The target was the divalent-cation tolerance protein CutA from Actinomycetes.

Target sequence: MGPVTTGSDIEADAVSTRSDIPRSTAAIVAELGTTTGCIEVSTATDTREAAQQLARSAVEARLVAGAQIVGPVESVFWHLGEFGVGQEWRLSLKTHISRFKELEAHLLEHHPWSNPEVSAVPIVAGSDGYLDWIRRMTDVDSDE

Starting minibinder sequence: SPAEPRDAPENEEWAARLRRKRRQKRAAYRRFQEALARVGGDKEKRRALRREFVEEMDRIARQ

Modelled complex:
């Protein structure tokens, strides 16, 4: 019976990959604990002015270390069964994973859209000075 | 409104669920910000409030 896995291993793998319920923040943090802890969060608006307001408010709140606005960009999508093309301004927000839920809530509070993009990718590597800057600027204990 | 056509799904039940969750997340965030303001600089209490807030956000997402 060589190296063949048991049925229980197969069943466990299938269950773990098909949940319709979002993962908890604690599970996400545990998986990213072997990385830098720094993330890039993305959102987008349909005007430059709204992007500027979101970027400013997130930085002022110390929820992100920095923000970049890229635009205009073309957006292509399906919405309500209709094929759409529009113009957007993307925000690239640099922060620590420990601030993600606060940042999500801030963006949902201030974003003009009812269901905006709020997504994160890990920064798997970076120069130590840059990563240290992200951590320092977003450290909740530095408010003192 | 340009934002509404993009964000207004055809299924009214699905749209209502999304709007409900967004209202709940906004309310949770406001309560959290108010609680942070009351405890001031006490780092241990602030960390506890943040953990509670994250747990509540996760609970809302799972609904």
């Amino acid at each position: 019976m060589g190296p063949v896995t048991t049925g229980s291993d197969i069943e466990a793998d299938a269950v773990s990959t098909r949940s319709d319920i979002p993962r908890s923040t604690a599970a996400i943090v545990a998986e990213l604990g072997t990385t830098t802890g720094c993330i890039e969060v993305s959102t987008a608006t349909d005007t430059r002015e709204a992007a500027q307001q979101l970027a400013r408010s997130a930085v002022e709140a110390r929820l992100v270390a920095g923000a970049q606005i890229v635009g205009p960009v073309e957006s292509v999508f399906w919405h309500l069964g209709e094929f759409g093309v529009g113009q957007e301004w993307r925000l690239s927000l640099k922060t620590h994973i420990s601030r993600f839920k606060e940042l999500e809530a801030h963006l949902l509070e201030h974003h003009p859209w009812s269901n905006p993009e709020v997504s994160a990718v890990p920064i798997v590597a970076g120069s130590d000075g840059y990563l240290d800057w992200i951590r320092r600027m977003t450290d909740v204990d530095s408010d003192e | 409104s340009p934002a509404e056509p993009r964000d207004a799904p055809e299924n009214e039940e699905w749209a209502a669920r999304l709007r409900r969750k967004r209202r709940q997340k906004r309310a949770a965030y406001r309560r959290f910000q108010e609680a942070l303001a009351r405890v001031g600089g006490d780092k241990e209490k602030r960390r506890a409030l943040r953990r509670e807030f994250v747990e509540e956000m996760d609970r809302i997402a799972r609904q």

All structures and binding effects described here were predicted by computation, and none was measured.

Round 1 made the binder changes E4P, P9K and A61S. E4 had no stable partner, P9 grazed target L80, and A61 grazed target P22. The variant was expected to be a weaker binder than the start, which remained the incumbent. None of the new residues held a contact, the pose shifted, and binder R22 lost its hydrogen bond to the backbone of target S114. Moving a proline may have reshaped the binder's N-terminal loop.

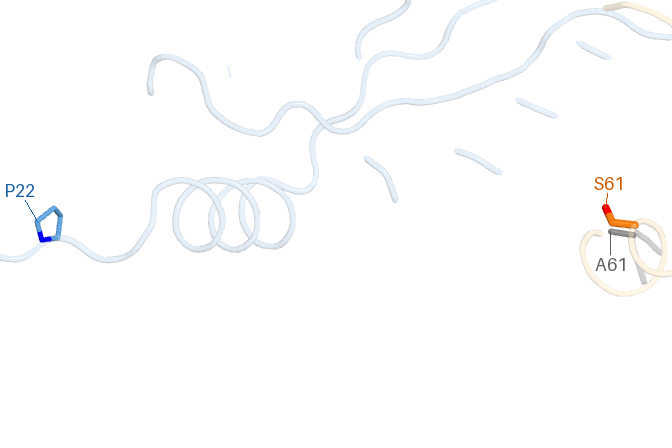
A61S near target P22, with the old side chain gray, the new one orange and the target blue. Throughout, dashed lines are the polar contacts of just the one model drawn; a bond that most other predictions lack is treated as absent in the text.

Round 2 tried P2K and R26V. P2 lay free of the target, while R26, in helix 1, rested against target E109. This pair was expected to give a stronger binder and was carried forward. K2 remained free, but V26 packed against both target L108 and E109, and binder R22 also settled against L108. A compact nonpolar side chain probably suited the leucine surface better than a long charged one.

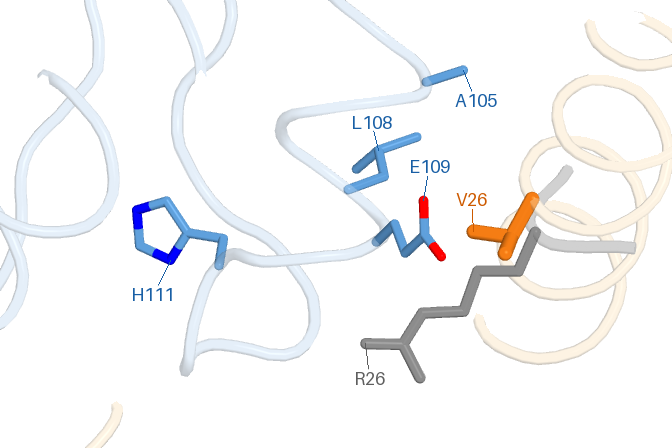
R26V with target A105, L108, E109 and H111.

In round 3, Q33K in helix 1 and A61D in helix 2 replaced residues with no lasting target contact. The result, expected to be a stronger binder, became the incumbent. K33 formed a salt bridge with target E109, and D61 formed one with target K101, despite lying near the target's negative E104. Pairing opposite charges plausibly helped, although the two contributions could not be separated.

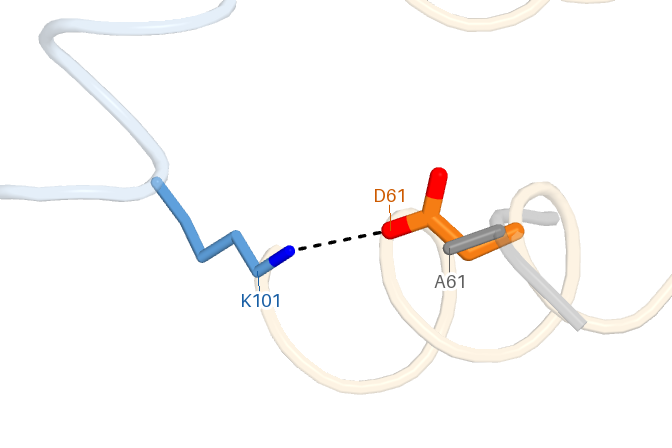
A61D with target K101.

Round 4 combined E4N, V26R and D61A. In the incumbent, E4 hydrogen-bonded to target S114, V26 covered target L108 and E109, and D61 paired with target K101. A weaker binder was expected. In a shifted pose, N4 only brushed target F77, H79 and W113, R26 hardly reached target E109, and A61 had no partner. New backbone hydrogen bonds from binder R6 apparently did not make up for the lost packing and salt bridge.

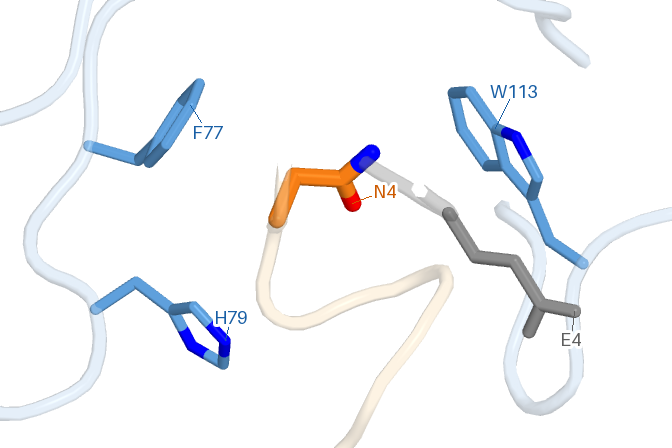
E4N with target F77, H79 and W113, the old binder laid onto the new pose.

Round 5 introduced L18V, F32L and K45A. L18 lay against target N115 and F32 against target E102, while K45 had no regular partner. The variant was expected to be a stronger binder, and all three changes were kept. V18 and L32 touched the same residues as their predecessors, and A45 stayed out of the interface, so the contacts did not explain the gain.

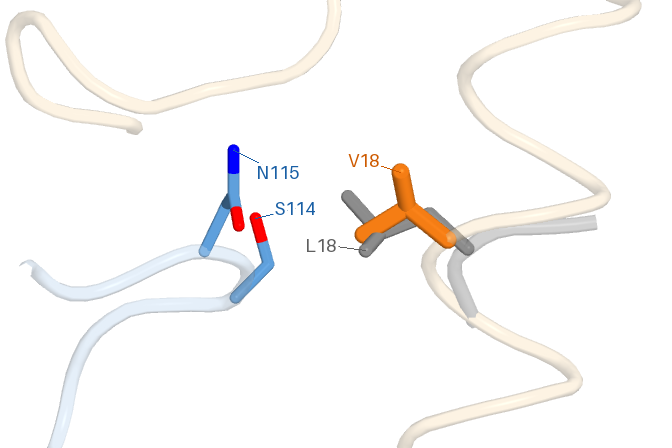
L18V with target S114 and N115.

Round 6 brought P5S, R22K and D58Q. P5 touched target W113 and made a backbone hydrogen bond to H79, and D58 paired with target K101. R22 hydrogen-bonded to the target backbone at L108 and H111 and packed against L108 and S114. The variant was expected to bind about as well as the incumbent, which stayed in place. S5 and Q58 lost their contacts, but K22 kept the packing and bonded to the backbone of target W113. Lysine, another long, positive hydrogen-bond donor, seemed able to stand in for arginine.

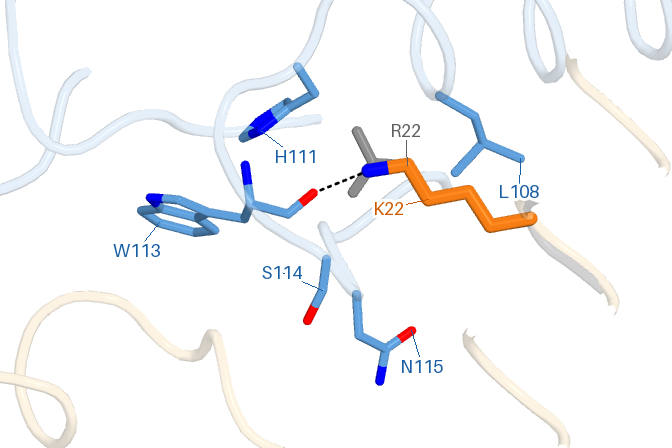
R22K with target L108, H111, W113, S114 and N115.

Round 7 paired R22F with R47H. R22 had bonded to the target backbone, and R47, in helix 2, had formed a salt bridge with target D141. This design was expected to be a much weaker binder. F22 still lay against target L108 and S114, but its ring could donate no hydrogen bonds, and H47 held target D141 by a hydrogen bond alone. Both polar losses may have mattered.

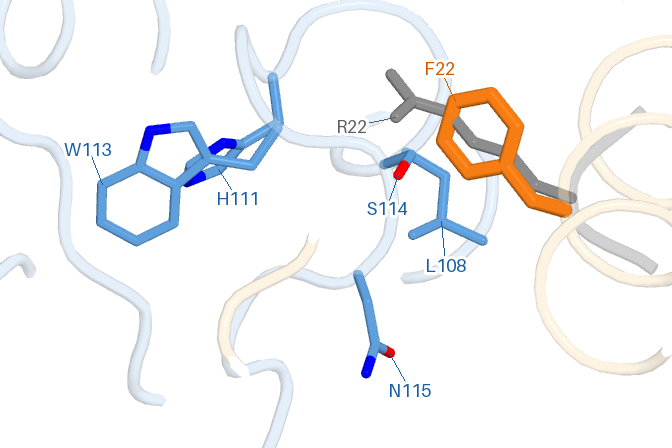
R22F with target L108, H111, W113, S114 and N115.

The changes in round 8 were R6Y and V26E. R6, in the N-terminal loop, leaned on target F77 and formed salt bridges with E88 and E117, while V26 sat on target L108 and E109. The expectation was a weaker binder. Y6 found no lasting partner. E26 kept the packing but put a negative charge beside target E109, which lost its salt bridge to binder R30. Both changes probably made a poorer match for the target's acidic residues.

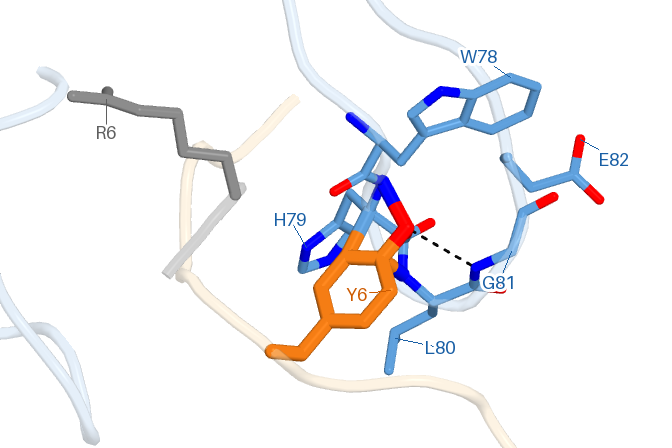
R6Y with target W78, H79, L80, G81 and E82, the old binder laid onto the new pose.

Round 9 tested R6Y with R22Y, replacing the arginine that paired with target E88 and E117 and the one that bonded to the backbone of target L108 and H111. The variant was expected to be a weaker binder. The pose moved, and both tyrosines made hydrogen bonds with target N115, Y6 through a backbone contact. These neutral interactions appeared to be an incomplete substitute for the arginines' contacts.

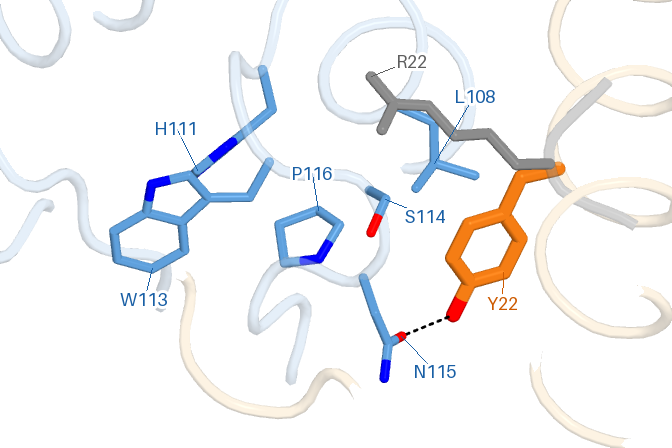
R22Y with target L108, H111 and W113 through P116.

Round 10 altered helix 1 with V26R and Y29F. V26 had packed against target L108 and E109, and Y29 against target E102, A105 and H106. Together the changes were expected to produce a much weaker binder. F29 kept the ring's contacts and added target E109, whereas R26 only skimmed its neighbours and binder R22 lost its packing on target L108. Looser packing around that leucine was a plausible cause, though the missing tyrosine hydroxyl could also have contributed.

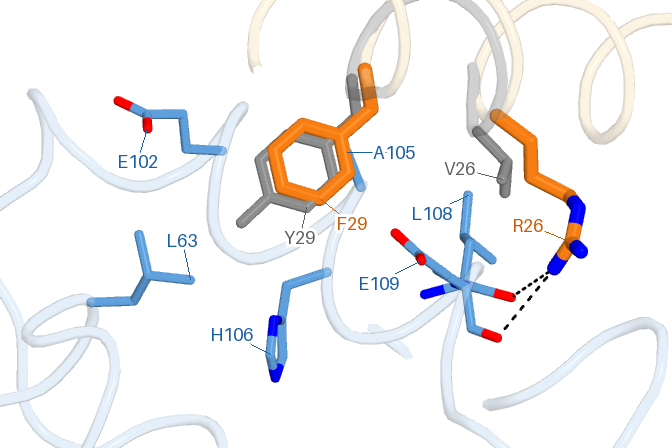
Y29F and V26R with target L63, E102, A105, H106, L108 and E109.

In round 11 came V18R and K25E. V18 touched target N115, and K25 formed a salt bridge with target E104 while lying along L108. A far weaker binder was expected. R18 made only glancing contacts. E25 still reached target L108 but now faced E104 with the same charge, and binder M57 lost its packing on target E104 and A105. Repulsion probably disturbed this part of the interface.

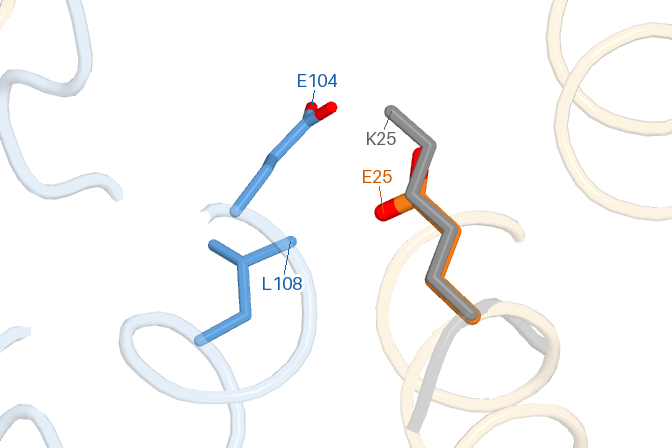
K25E with target E104 and L108.

Round 12 applied R6D, D7S and Y29N. R6 had engaged target F77, E88 and E117, D7 had touched target N115, and Y29 had spanned target E102, A105 and H106. The design was expected to be a weaker binder. D6 bonded to the backbone of target G81, S7 came free, and N29 reached only target A105. Binder K2 took over target F77 and E88, which may have softened the loss of the arginine and the ring.

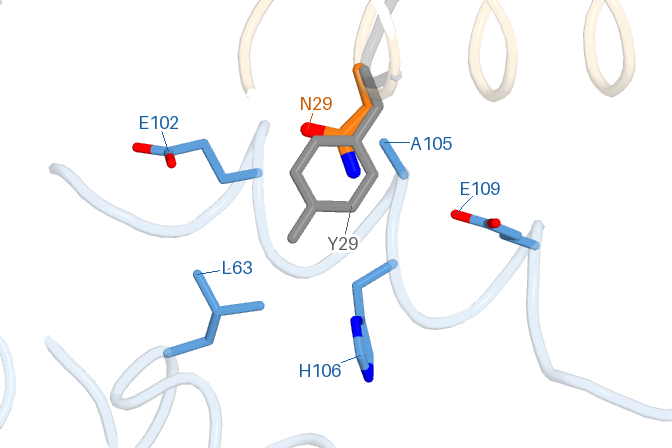
Y29N with target L63, E102, A105, H106 and E109.

Round 13 made K33Q, K43R and R50L. K33 paired with target E109, and K43 bonded to the backbone of target D141. R50, in helix 2, packed against target V140 and E102 and formed a salt bridge with the latter, despite the target's nearby R99. This variant was expected to be a much weaker binder. It could not be placed reliably on the target, so its contacts were unknown. Removing positive partners of the target's glutamates was one possible cause.

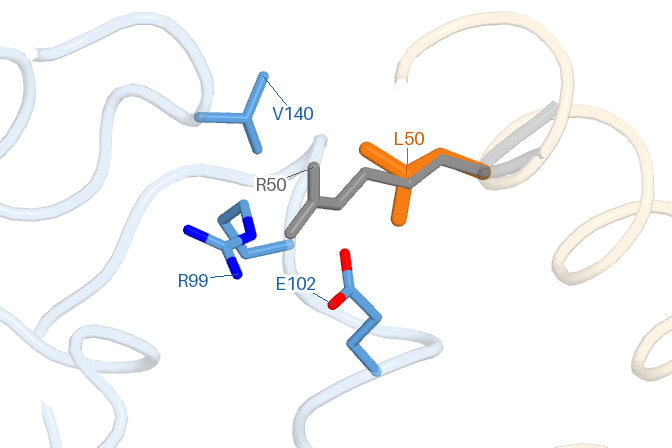
R50L with target R99, E102 and V140, the variant laid onto the earlier design's pose.

Round 14 combined P5V, R22V and R50N. P5 had contacted target H79 and W113, R22 the target backbone at L108 and H111, and R50 target E102 and V140. The prediction was for a much weaker binder, with no dependable bound arrangement. Neither valine nor asparagine offered arginine's reach or charge, which may have been the problem, but no single change could be blamed.

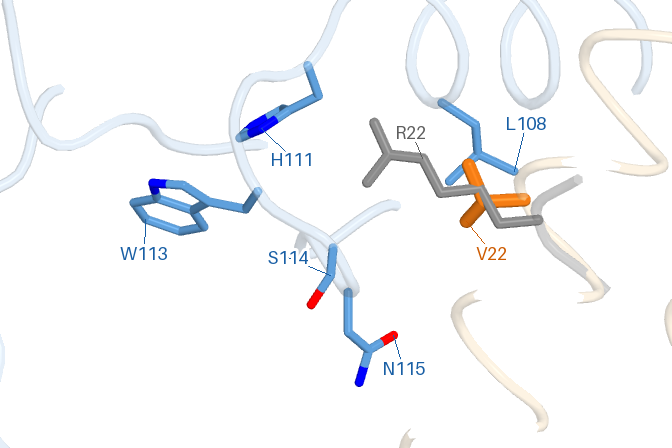
R22V with target L108, H111, W113, S114 and N115, the variant laid onto the earlier design's pose.

E10D, Y29Q and K33G made up round 15. E10 grazed target W78 and L80, Y29 lay across target E102, A105 and H106, and K33 paired with target E109. They were expected to yield a far weaker binder. D10 still grazed target L80, Q29 bonded to the backbone of target E102 and kept A105 but lost H106, and G33 had no contact. Besides the loss of a ring and a salt bridge, glycine's flexibility may have destabilized helix 1.

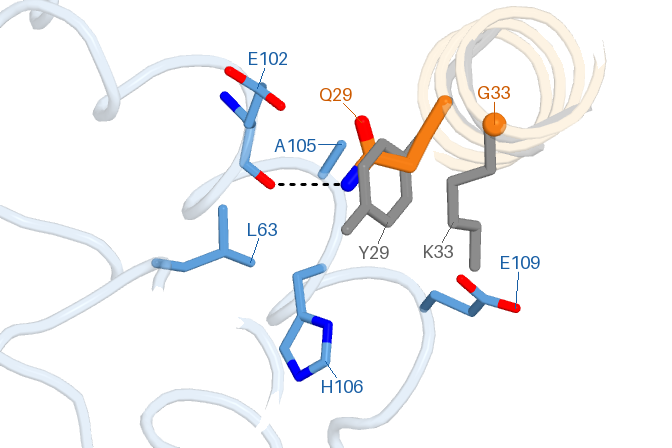
Y29Q and K33G with target L63, E102, A105, H106 and E109.

Round 16 tried K33L, R50Y and F53R. K33 and R50 had formed salt bridges with target E109 and E102, respectively, and F53 had rested on target K101 and E102. A much weaker binder was expected, and no trustworthy pose emerged. The changes removed those charge pairs and may have brought a positive side chain too close to target K101.

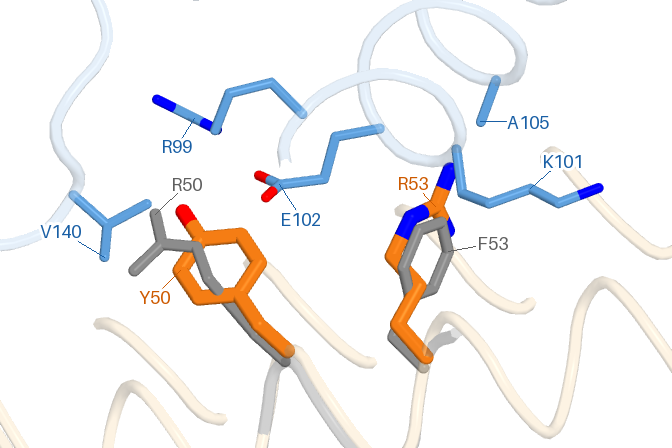
R50Y and F53R with target R99, K101, E102, A105 and V140, the variant laid onto the earlier design's pose.

Round 17 introduced R22I and M57L. R22 had bonded to the target backbone, while M57, in helix 2, nestled among target K101, E104 and A105. The variant was expected to be a much weaker binder. Its pose shifted, leaving I22 against target E31 and L57 just reaching target H96, both away from their former partners. These branched, nonpolar side chains seemed unable to support the original arrangement.

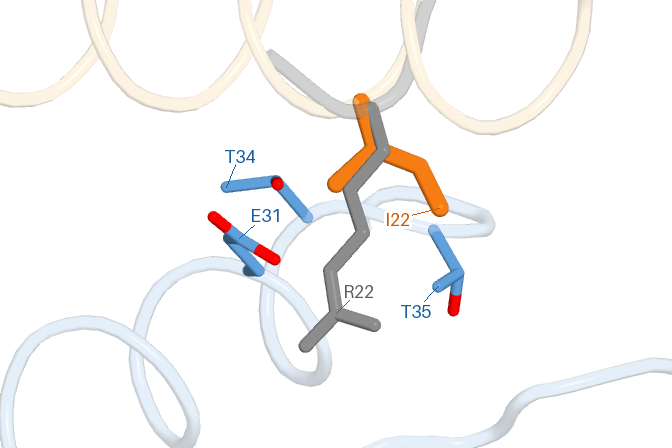
R22I with target E31, T34 and T35, the old binder laid onto the new pose.

In round 18, R22W, Y29S and M57F replaced a partner of the target backbone at L108 and H111, the ring over target H106, and the methionine beside target K101 and E104. This combination was expected to be a far weaker binder. Its placement was too uncertain to assign contacts. Adding bulky rings at two fitted positions while removing another plausibly spoiled the match in shape.

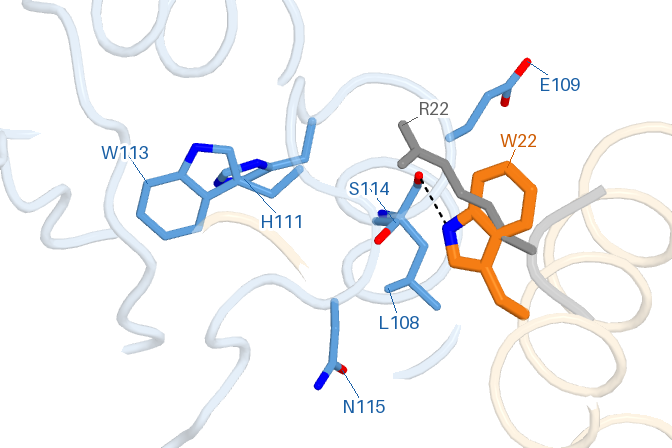
R22W with target L108, E109, H111, W113, S114 and N115.

Round 19 paired V18I with R22F. V18 had touched target N115, and R22 had combined backbone hydrogen bonds with packing on target L108 and S114. The result was expected to be a weaker binder. Both new residues kept the packing, but the hydrogen bonds disappeared, the pose shifted, and binder R50 lost its packing on target E102. Because V18I was conservative, this suggested that packing alone was insufficient at position 22.

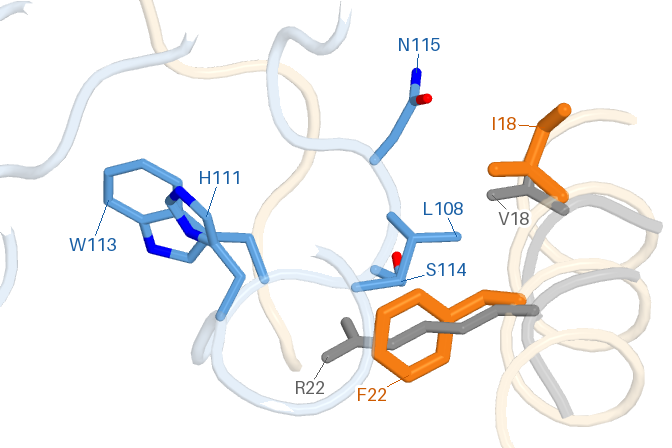
R22F and V18I with target L108, H111, W113, S114 and N115.

The best design overall was the incumbent from round 5, carrying P2K, L18V, R26V, F32L, Q33K, K45A and A61D. It was expected to be a much stronger binder than the start, and its interface was predicted with confidence.

Final sequence: SKAEPRDAPENEEWAARVRRKRRQKVAAYRRLKEALARVGGDKEARRALRREFVEEMDRIDRQ

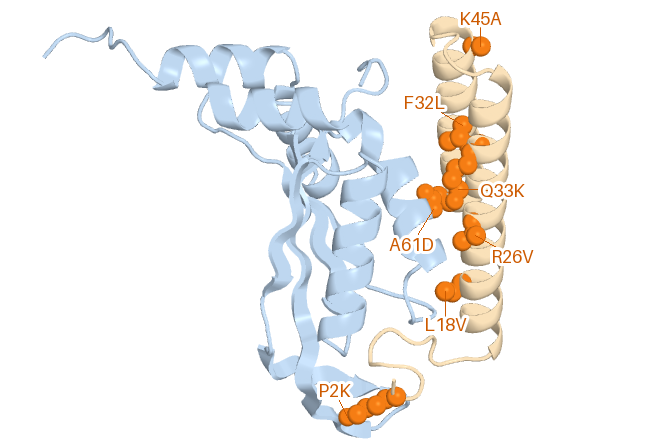
The whole final complex, with the target pale blue, the binder pale orange and the side chains that differ from the start as orange spheres.

The predictions favored a binder whose two helices covered the target helix from K101 to E109 and complemented its charges. Binder K25 met target E104, R30 and K33 met target E109, R50 met target E102, and D61 met target K101. Beyond that helix, binder R6 paired with target E88 and E117, and binder R47 with target D141. Binder D58 also paired with target K101 but appeared replaceable.

At binder position 22, the predictions favored a long, positive donor, arginine or lysine, able to reach the target backbone where the helix gave way to a loop. For packing, they favored a compact valine at 26 against target L108 and a tyrosine at 29, with F53 and M57 retained on helix 2.

They disfavored designs with aromatic or branched nonpolar residues at binder position 22, acids at 6, 25 or 26, arginine at 26, smaller polar residues at 29, or no positive charge at 33 or 50. Since every round combined changes, each preference was an inference, best supported where it recurred with different accompanying changes.